The starting design is a 91-residue minibinder that rests two helices and their connecting loop against an FHA domain-containing protein from Cyanophyceae. Every structure and binding outcome described here comes from computation, not experiment.

Target: MSQPTQPDSVTQLQAHQPRLVHVRTGTVVQIPRHQNVLLMGKPNDHLPPDINVAVFPDADVVSRIHARLVVQDAQLAIEDMGSTNGTYVNGQRLRPGERCSLQVGDWIALGKEDKVTFLLQQE

Starting design: SKELEKLVEKLMEMIEELKEIVEEMVKEKKKKGEKPKDDPGLQIIAAILDKLIDFIFEFIKIILERGVYSPADYELFRLIDMAYTLVDKIQ

Predicted starting complex, target first:
């Protein structure tokens, strides 16, 4: 009765995953490693977002199809999907469909500045 | 495609027209101290917007599967948010 049941730690030596931290609440949003595209927005009956921002304060400024995170060649980027109130990276508003590469320490706001804001981290 | 671009243009015209009507009717109701959700005309418009949302999402679901989007596709994504905003003003 002494067999370990935990997974082999060698198979878990993957690169640390990027994560978003909601600035006001400190809530960590994990970015699933098996998805290359994640929709961000408020929920709706037709197409649930991968990252549901309605759980955060002031989310009323966020569109239902607001932005997407794109993982390509181990690079994380964000793209505005035509949102009403815009997507901002480090205070600069993206054009609709503009893809902006993200780096650790970047600030991402969905809608007006400082309302729904995330900090990109890497463990 | 050219056909999607024409569809998006027509949908934009329809939603912009509904926006003008909704904003004027909501303004008039609020001036009178009345609730927009209780107005039968606004409820008809909300039902039309709900059908437009359903219709537009059929295209959005297909477009999202492709993973590559044209300018017209981004305009379609924007139209959904505009339509929901109008429903929210009524309800």
């Amino acid at each position: 009765m002494s067999q370990p049941t935990q997974p082999d730690s060698v198979t878990q030596l993957q690169a640390h995953q990027p994560r978003l931290v909601h600035v006001r609440t400190g809530t960590v949003v994990q970015i699933p490693r098996h998805q290359n595209v994640l929709l961000m927005g408020k929920p709706n009956d037709h197409l649930p977002p991968d990252i549901n921002v309605a759980v955060f304060p002031d989310a009323d400024v966020v569109s239902r199809i607001h932005a997407r995170l794109v993982v390509q060649d181990a690079q994380l980027a964000i793209e505005d999907m035509g949102s009403t109130n815009g997507t901002y990276v480090n205070g600069q508003r993206l054009r609709p469909g503009e893809r902006c590469s993200l780096q650790v320490g970047d600030w991402i706001a969905l809608g007006k500045e400082d309302k729904v804001t995330f900090l990109l981290q890497q463990e | 495609s050219k056909e999607l671009e024409k569809l998006v243009e027509k949908l934009m015209e329809m939603i912009e027209e509904l926006k003008e009507i909704v904003e004027e009717m909501v303004k008039e109701k609020k001036k009178k101290g009345e609730k927009p959700k209780d107005d039968p005309g606004l409820q008809i418009i909300a039902a039309i917007l709900d059908k437009l949302i359903d219709f537009i999402f059929e295209f959005i679901k297909i477009i999202l599967e492709r993973g590559v989007y044209s300018p017209a596709d981004y305009e379609l994504f924007r139209l959904i948010d505009m339509a929901y905003t109008l429903v929210d003003k009524i309800q």

The binder's second helix lies against target H46, L47 and I65, and its loop reaches target R68 and M81. Its third helix runs from target E79, M81 and G97 to S63 and R64. This design is the first lead.

## Y to D at position 84

Binder Y84, in the third helix, leans on target R64. With aspartate there, predicted binding is about the same, and the current lead stays. D84 forms a salt bridge with that arginine, perhaps making up for the lost ring.

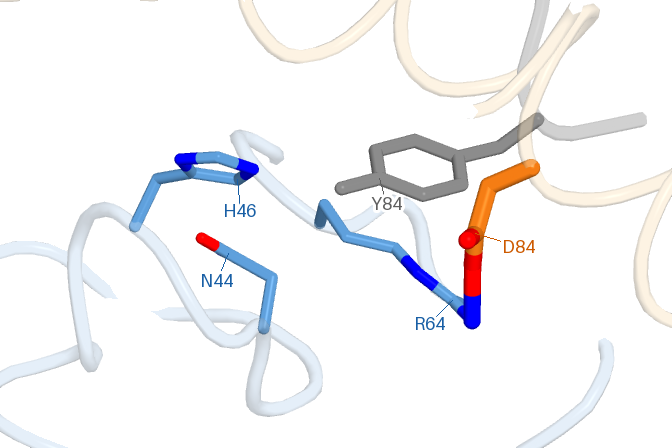
Y to D at position 84 near target N44, H46 and R64, with the old side chain gray, the new one orange and target residues blue. Dashes in these pictures mark polar contacts in a single prediction; the text counts only contacts that most of the models share.

## I to V at position 53

In the second helix, binder I53 only grazes target H46. Valine is predicted to be tolerated, without benefit, and is not kept. It grazes the same histidine, so the missing methyl group probably contributes little.

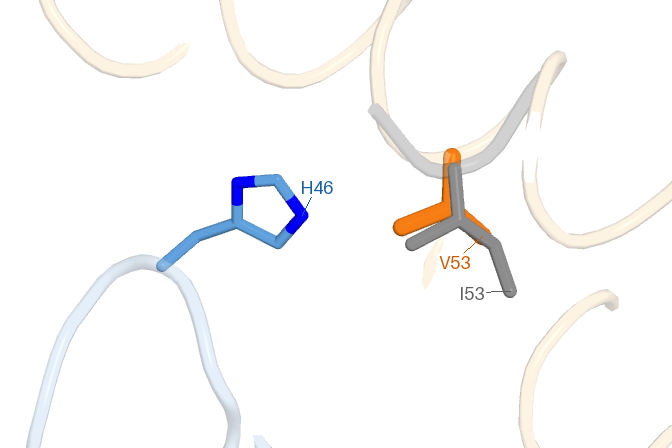
I to V at position 53, beside target H46.

## Y to K at position 69

Binder loop residue Y69 hydrogen-bonds to target R68 and lies against both R68 and M81. The modelled interface holds level with lysine, leaving the current lead in place. K69 finds no lasting partner, which suggests that the tyrosine's contacts are dispensable.

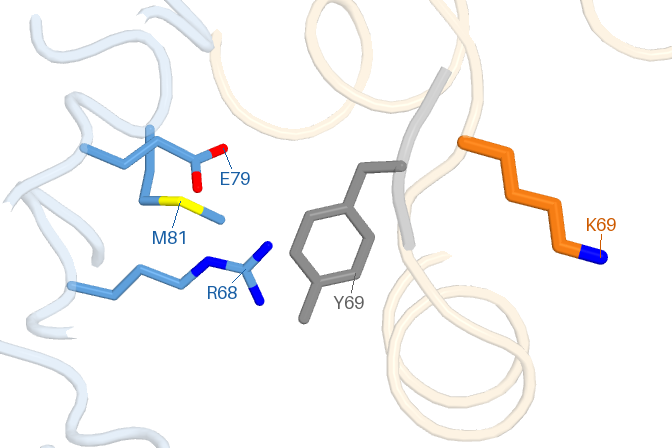
Y to K at position 69, with target R68, E79 and M81.

## Changes at positions 51, 69 and 74

This mutant combines K to G at position 51, Y to F at position 69 and Y to L at position 74. Binder K51 has no stable target contact, Y69 meets target R68 and M81, and Y74 hydrogen-bonds to target E79 while touching M81 and G97.

The modelled interface improves, and the mutant becomes the current lead. G51 stays out of contact, F69 retains the ring's packing, and L74 meets target M81, P96 and G97. Both tyrosine hydrogen bonds disappear, while binder D81 trades a hydrogen bond to target T84 for a salt bridge with target R64. Nonpolar groups may suit the methionine's surroundings, but no single change can be credited.

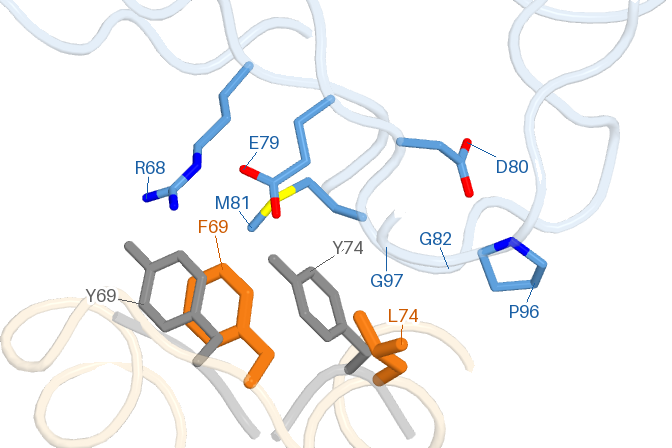
Y to L at position 74 and Y to F at position 69, around target R68, E79, M81, P96 and G97.

## D to Y at position 81

Binder D81 touches target S63 and holds target R64 by a salt bridge and a hydrogen bond to its backbone. Tyrosine is predicted to be severely damaging and is dropped. The mutant cannot be placed reliably on the target; a bulky neutral ring is presumably a poor substitute for a compact carboxylate.

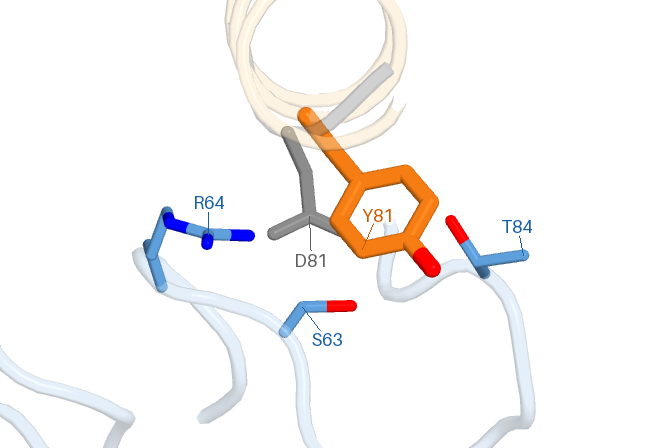
D to Y at position 81, overlaid on the earlier design's pose near target S63, R64 and T84.

## I to V at position 60

Binder I60 sits against target I65. Predicted binding is stronger with valine, making this mutant the current lead. V60 merely brushes target L47 and I65, so the contacts do not explain the gain.

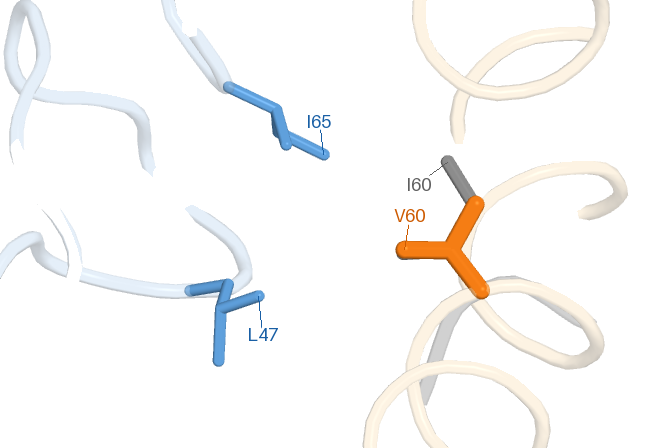
I to V at position 60, beside target L47 and I65.

## Changes at positions 57, 81 and 84

The changes are F to N at position 57, D to K at position 81 and Y to F at position 84. Binder F57 covers target H46 and L47, D81 bonds to target S63 and R64, and Y84 touches target N44 and R64.

Predicted binding is far weaker, and the current lead stands. No dependable bound arrangement emerges. Lysine may be repelled by target R64, although its effect cannot be separated from the other changes.

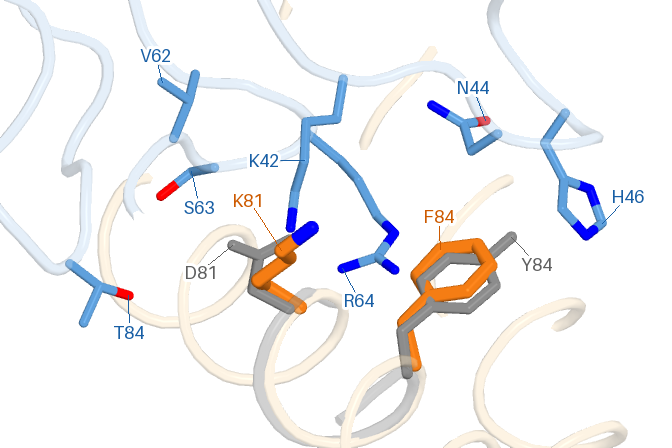
Y to F at position 84 and D to K at position 81, overlaid on the earlier design's pose near target N44, S63 and R64.

## Y to R at position 84

In the current lead, Y84 rests on target N44 and R64. With arginine, the modelled interface deteriorates sharply, and the change is discarded. R84 still touches target R64, but binder D54 and K61 each lose a contact with target H46. Since aspartate is tolerated here in the starting design, charge repulsion is a likelier cause than loss of the ring.

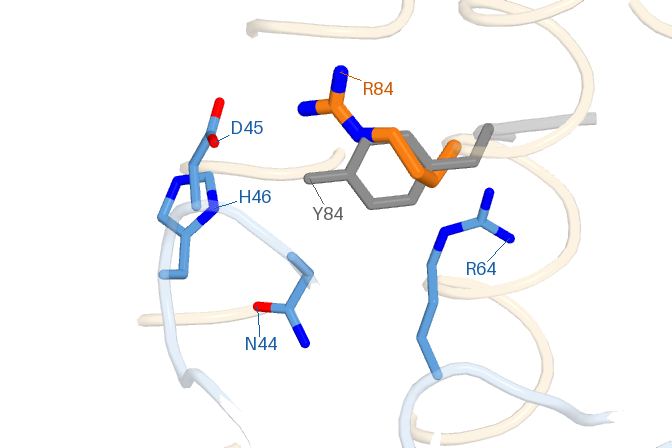
Y to R at position 84, with target N44, D45, H46 and R64.

## Changes at positions 69, 77 and 84

Here F to Y at position 69 accompanies F to V at position 77 and Y to L at position 84. Binder F69 contacts target R68 and M81, F77 contacts target I65 and M81, and Y84 contacts target N44 and R64.

The combination is predicted to be damaging and is not retained. Y69 hydrogen-bonds to target R68 and E79, V77 keeps both neighbours, and L84 keeps only target R64. Target H46 gains binder I53 but loses contacts with binder D54 and K61. Reduced packing may outweigh the added hydrogen bonds, though no change is isolated.

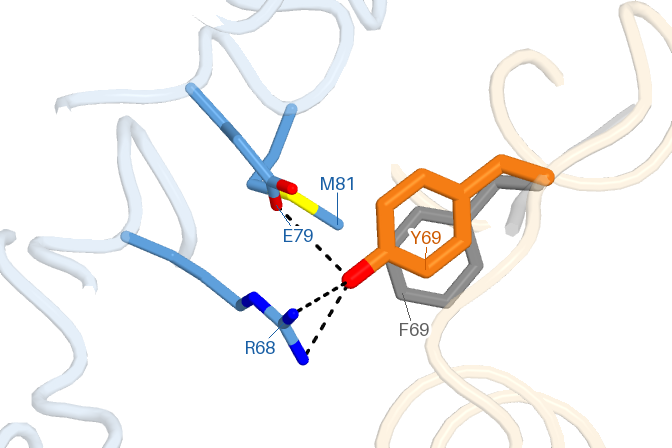
F to Y at position 69, near target R68, E79 and M81.

## Y to S at position 84

This change removes the binder ring that lies against target N44 and R64. Predicted binding is essentially unchanged, and the current lead keeps tyrosine. S84 still reaches target R64, while binder D81 loses its hydrogen bond to target S63. Bulk appears optional here.

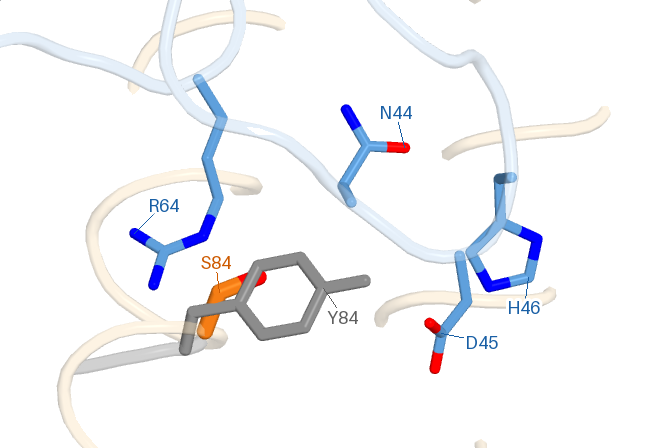
Y to S at position 84, near target N44, D45, H46 and R64.

## R to Y at position 78

Binder R78 skims target G82 and T84. The modelled interface is about as good with tyrosine, which is not carried forward. Y78 settles against target T84, and hydrogen bonds to target D45, H46 and R99 appear elsewhere. Other contacts with target H46 and S63 vanish, plausibly cancelling the gains.

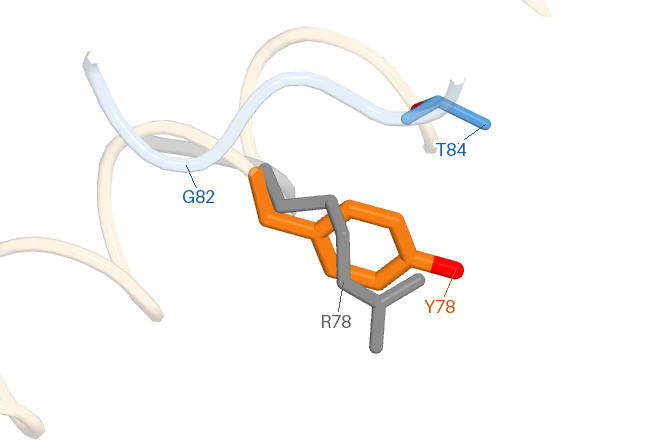
R to Y at position 78, beside target G82 and T84.

## F to Y at position 57

The ring of binder F57 lies on target H46 and L47. Adding a hydroxyl is predicted to be advantageous, and this mutant takes over as the current lead. Y57 preserves that packing and hydrogen-bonds to target N44. Gaining a polar partner without giving up the ring probably helps, although other contacts shift, including loss of the salt bridge between binder D88 and target R64.

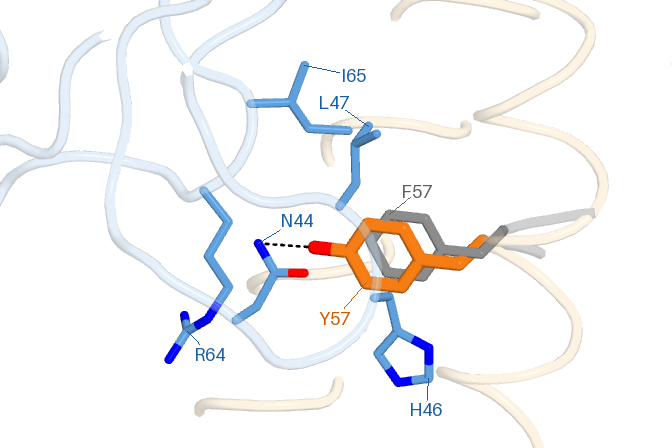
F to Y at position 57, with target N44, H46 and L47.

## Changes at positions 74, 78 and 81

This mutant carries L to V at position 74, R to E at position 78 and D to A at position 81. Binder L74 fits against target M81, G82, P96 and G97, R78 brushes target G82 and T84, and D81 engages target S63 and R64.

Much weaker predicted binding leaves the current lead in place, and the mutant's position on the target is uncertain. Losing the carboxylate at position 81 is a plausible cause, but the other changes may contribute.

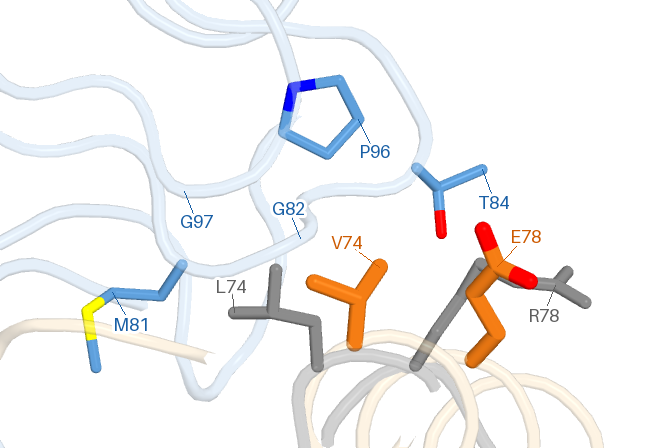
L to V at position 74 and R to E at position 78, overlaid on the earlier design's pose near target M81, G82, T84, P96 and G97.

## E to R at position 65

Binder E65 makes no persistent contact with the target. Reversing its charge is predicted to be neutral, and glutamate stays. R65 is equally unengaged, which probably explains the indifference.

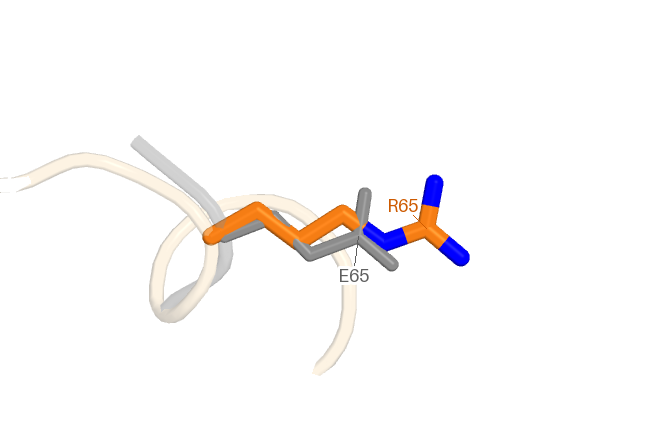
E to R at position 65, with no target residue close enough to draw.

## D to E at position 81

Binder D81 nestles against target S63 and R64, bonding to the arginine's backbone and side chain. The modelled interface deteriorates with glutamate, so aspartate remains. E81 keeps both bonds but no longer packs against target R64; binder I80 also loses that residue, and binder L74 loses target G82. The extra methylene may push the helix outward, suggesting that length matters alongside charge.

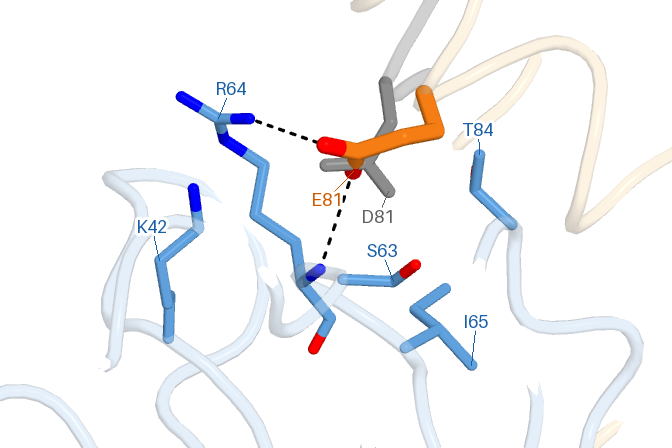
D to E at position 81, near target S63, R64 and I65.

## I to F at position 80

Binder I80 touches target R64 and I65. Phenylalanine gives stronger predicted binding and enters the current lead. F80 meets target N44, H46 and I65, while binder Y57 moves its hydrogen bond from target N44 to the backbone of target H46. Binder I53 and L64 gain packing against target H46 and L47, respectively. The larger ring likely fills space beside this target loop.

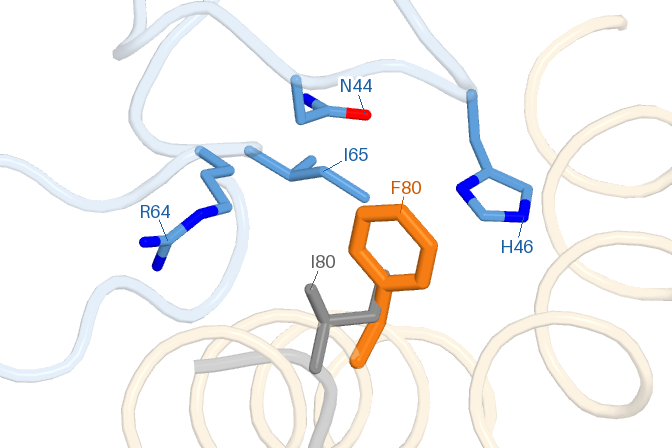
I to F at position 80, among target N44, H46, R64 and I65.

## D to N at position 50

Binder D50 has no regular partner on the target. Asparagine leaves predicted binding much as it is and is not adopted. N50 also stays out of contact, and a new hydrogen bond from the backbone of binder G67 to target R68 brings no evident benefit.

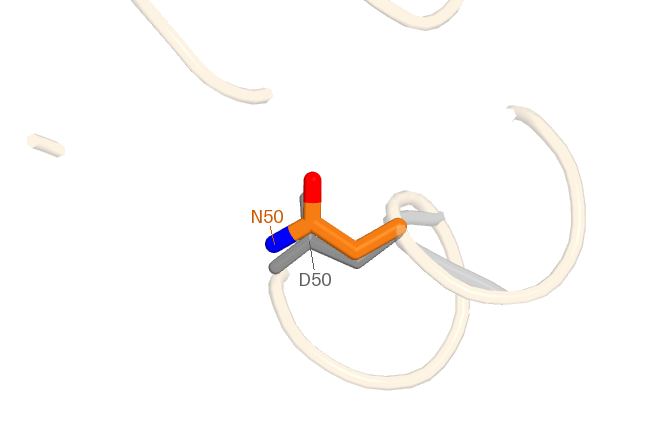
D to N at position 50, with no target residue near enough to show.

## What the predictions favor

The best design overall is the mutant that introduces F80, which also carries G51, Y57, V60, F69 and L74. Its interface is confidently modelled, and its predicted binding is far stronger than the starting design's.

Final design: SKELEKLVEKLMEMIEELKEIVEEMVKEKKKKGEKPKDDPGLQIIAAILDGLIDFIYEFVKIILERGVFSPADLELFRLFDMAYTLVDKIQ

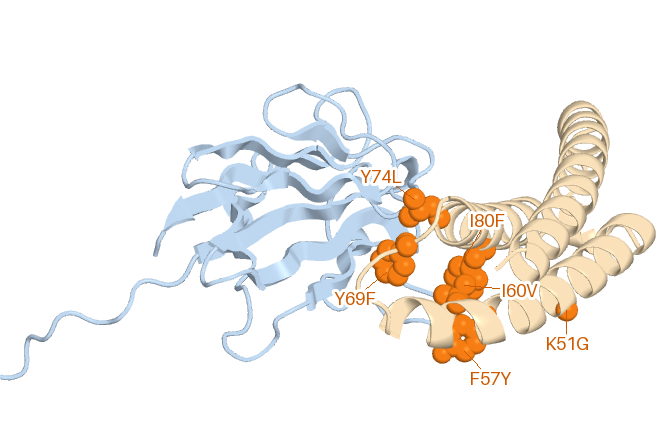
The final complex, with the target pale blue, the binder pale orange and side chains that differ from the start as orange spheres.

The predictions favor a short acidic side chain, aspartate, at binder position 81, engaging both the charge and the backbone of target R64. Around target H46 they favor aromatic rings, tyrosine at binder position 57 and phenylalanine at 80, with the smaller valine at 60. Nonpolar binder residues F69, L74 and F77 cover target M81, although their individual contributions are unresolved and position 69 tolerates lysine in the starting design.

The changes tried at binder positions 50, 53 and 65 make little predicted difference, as do tyrosine at 78 and serine or aspartate at 84. The predictions argue against a longer or bulkier residue at binder position 81, and against arginine at 84, where its positive charge faces target R64.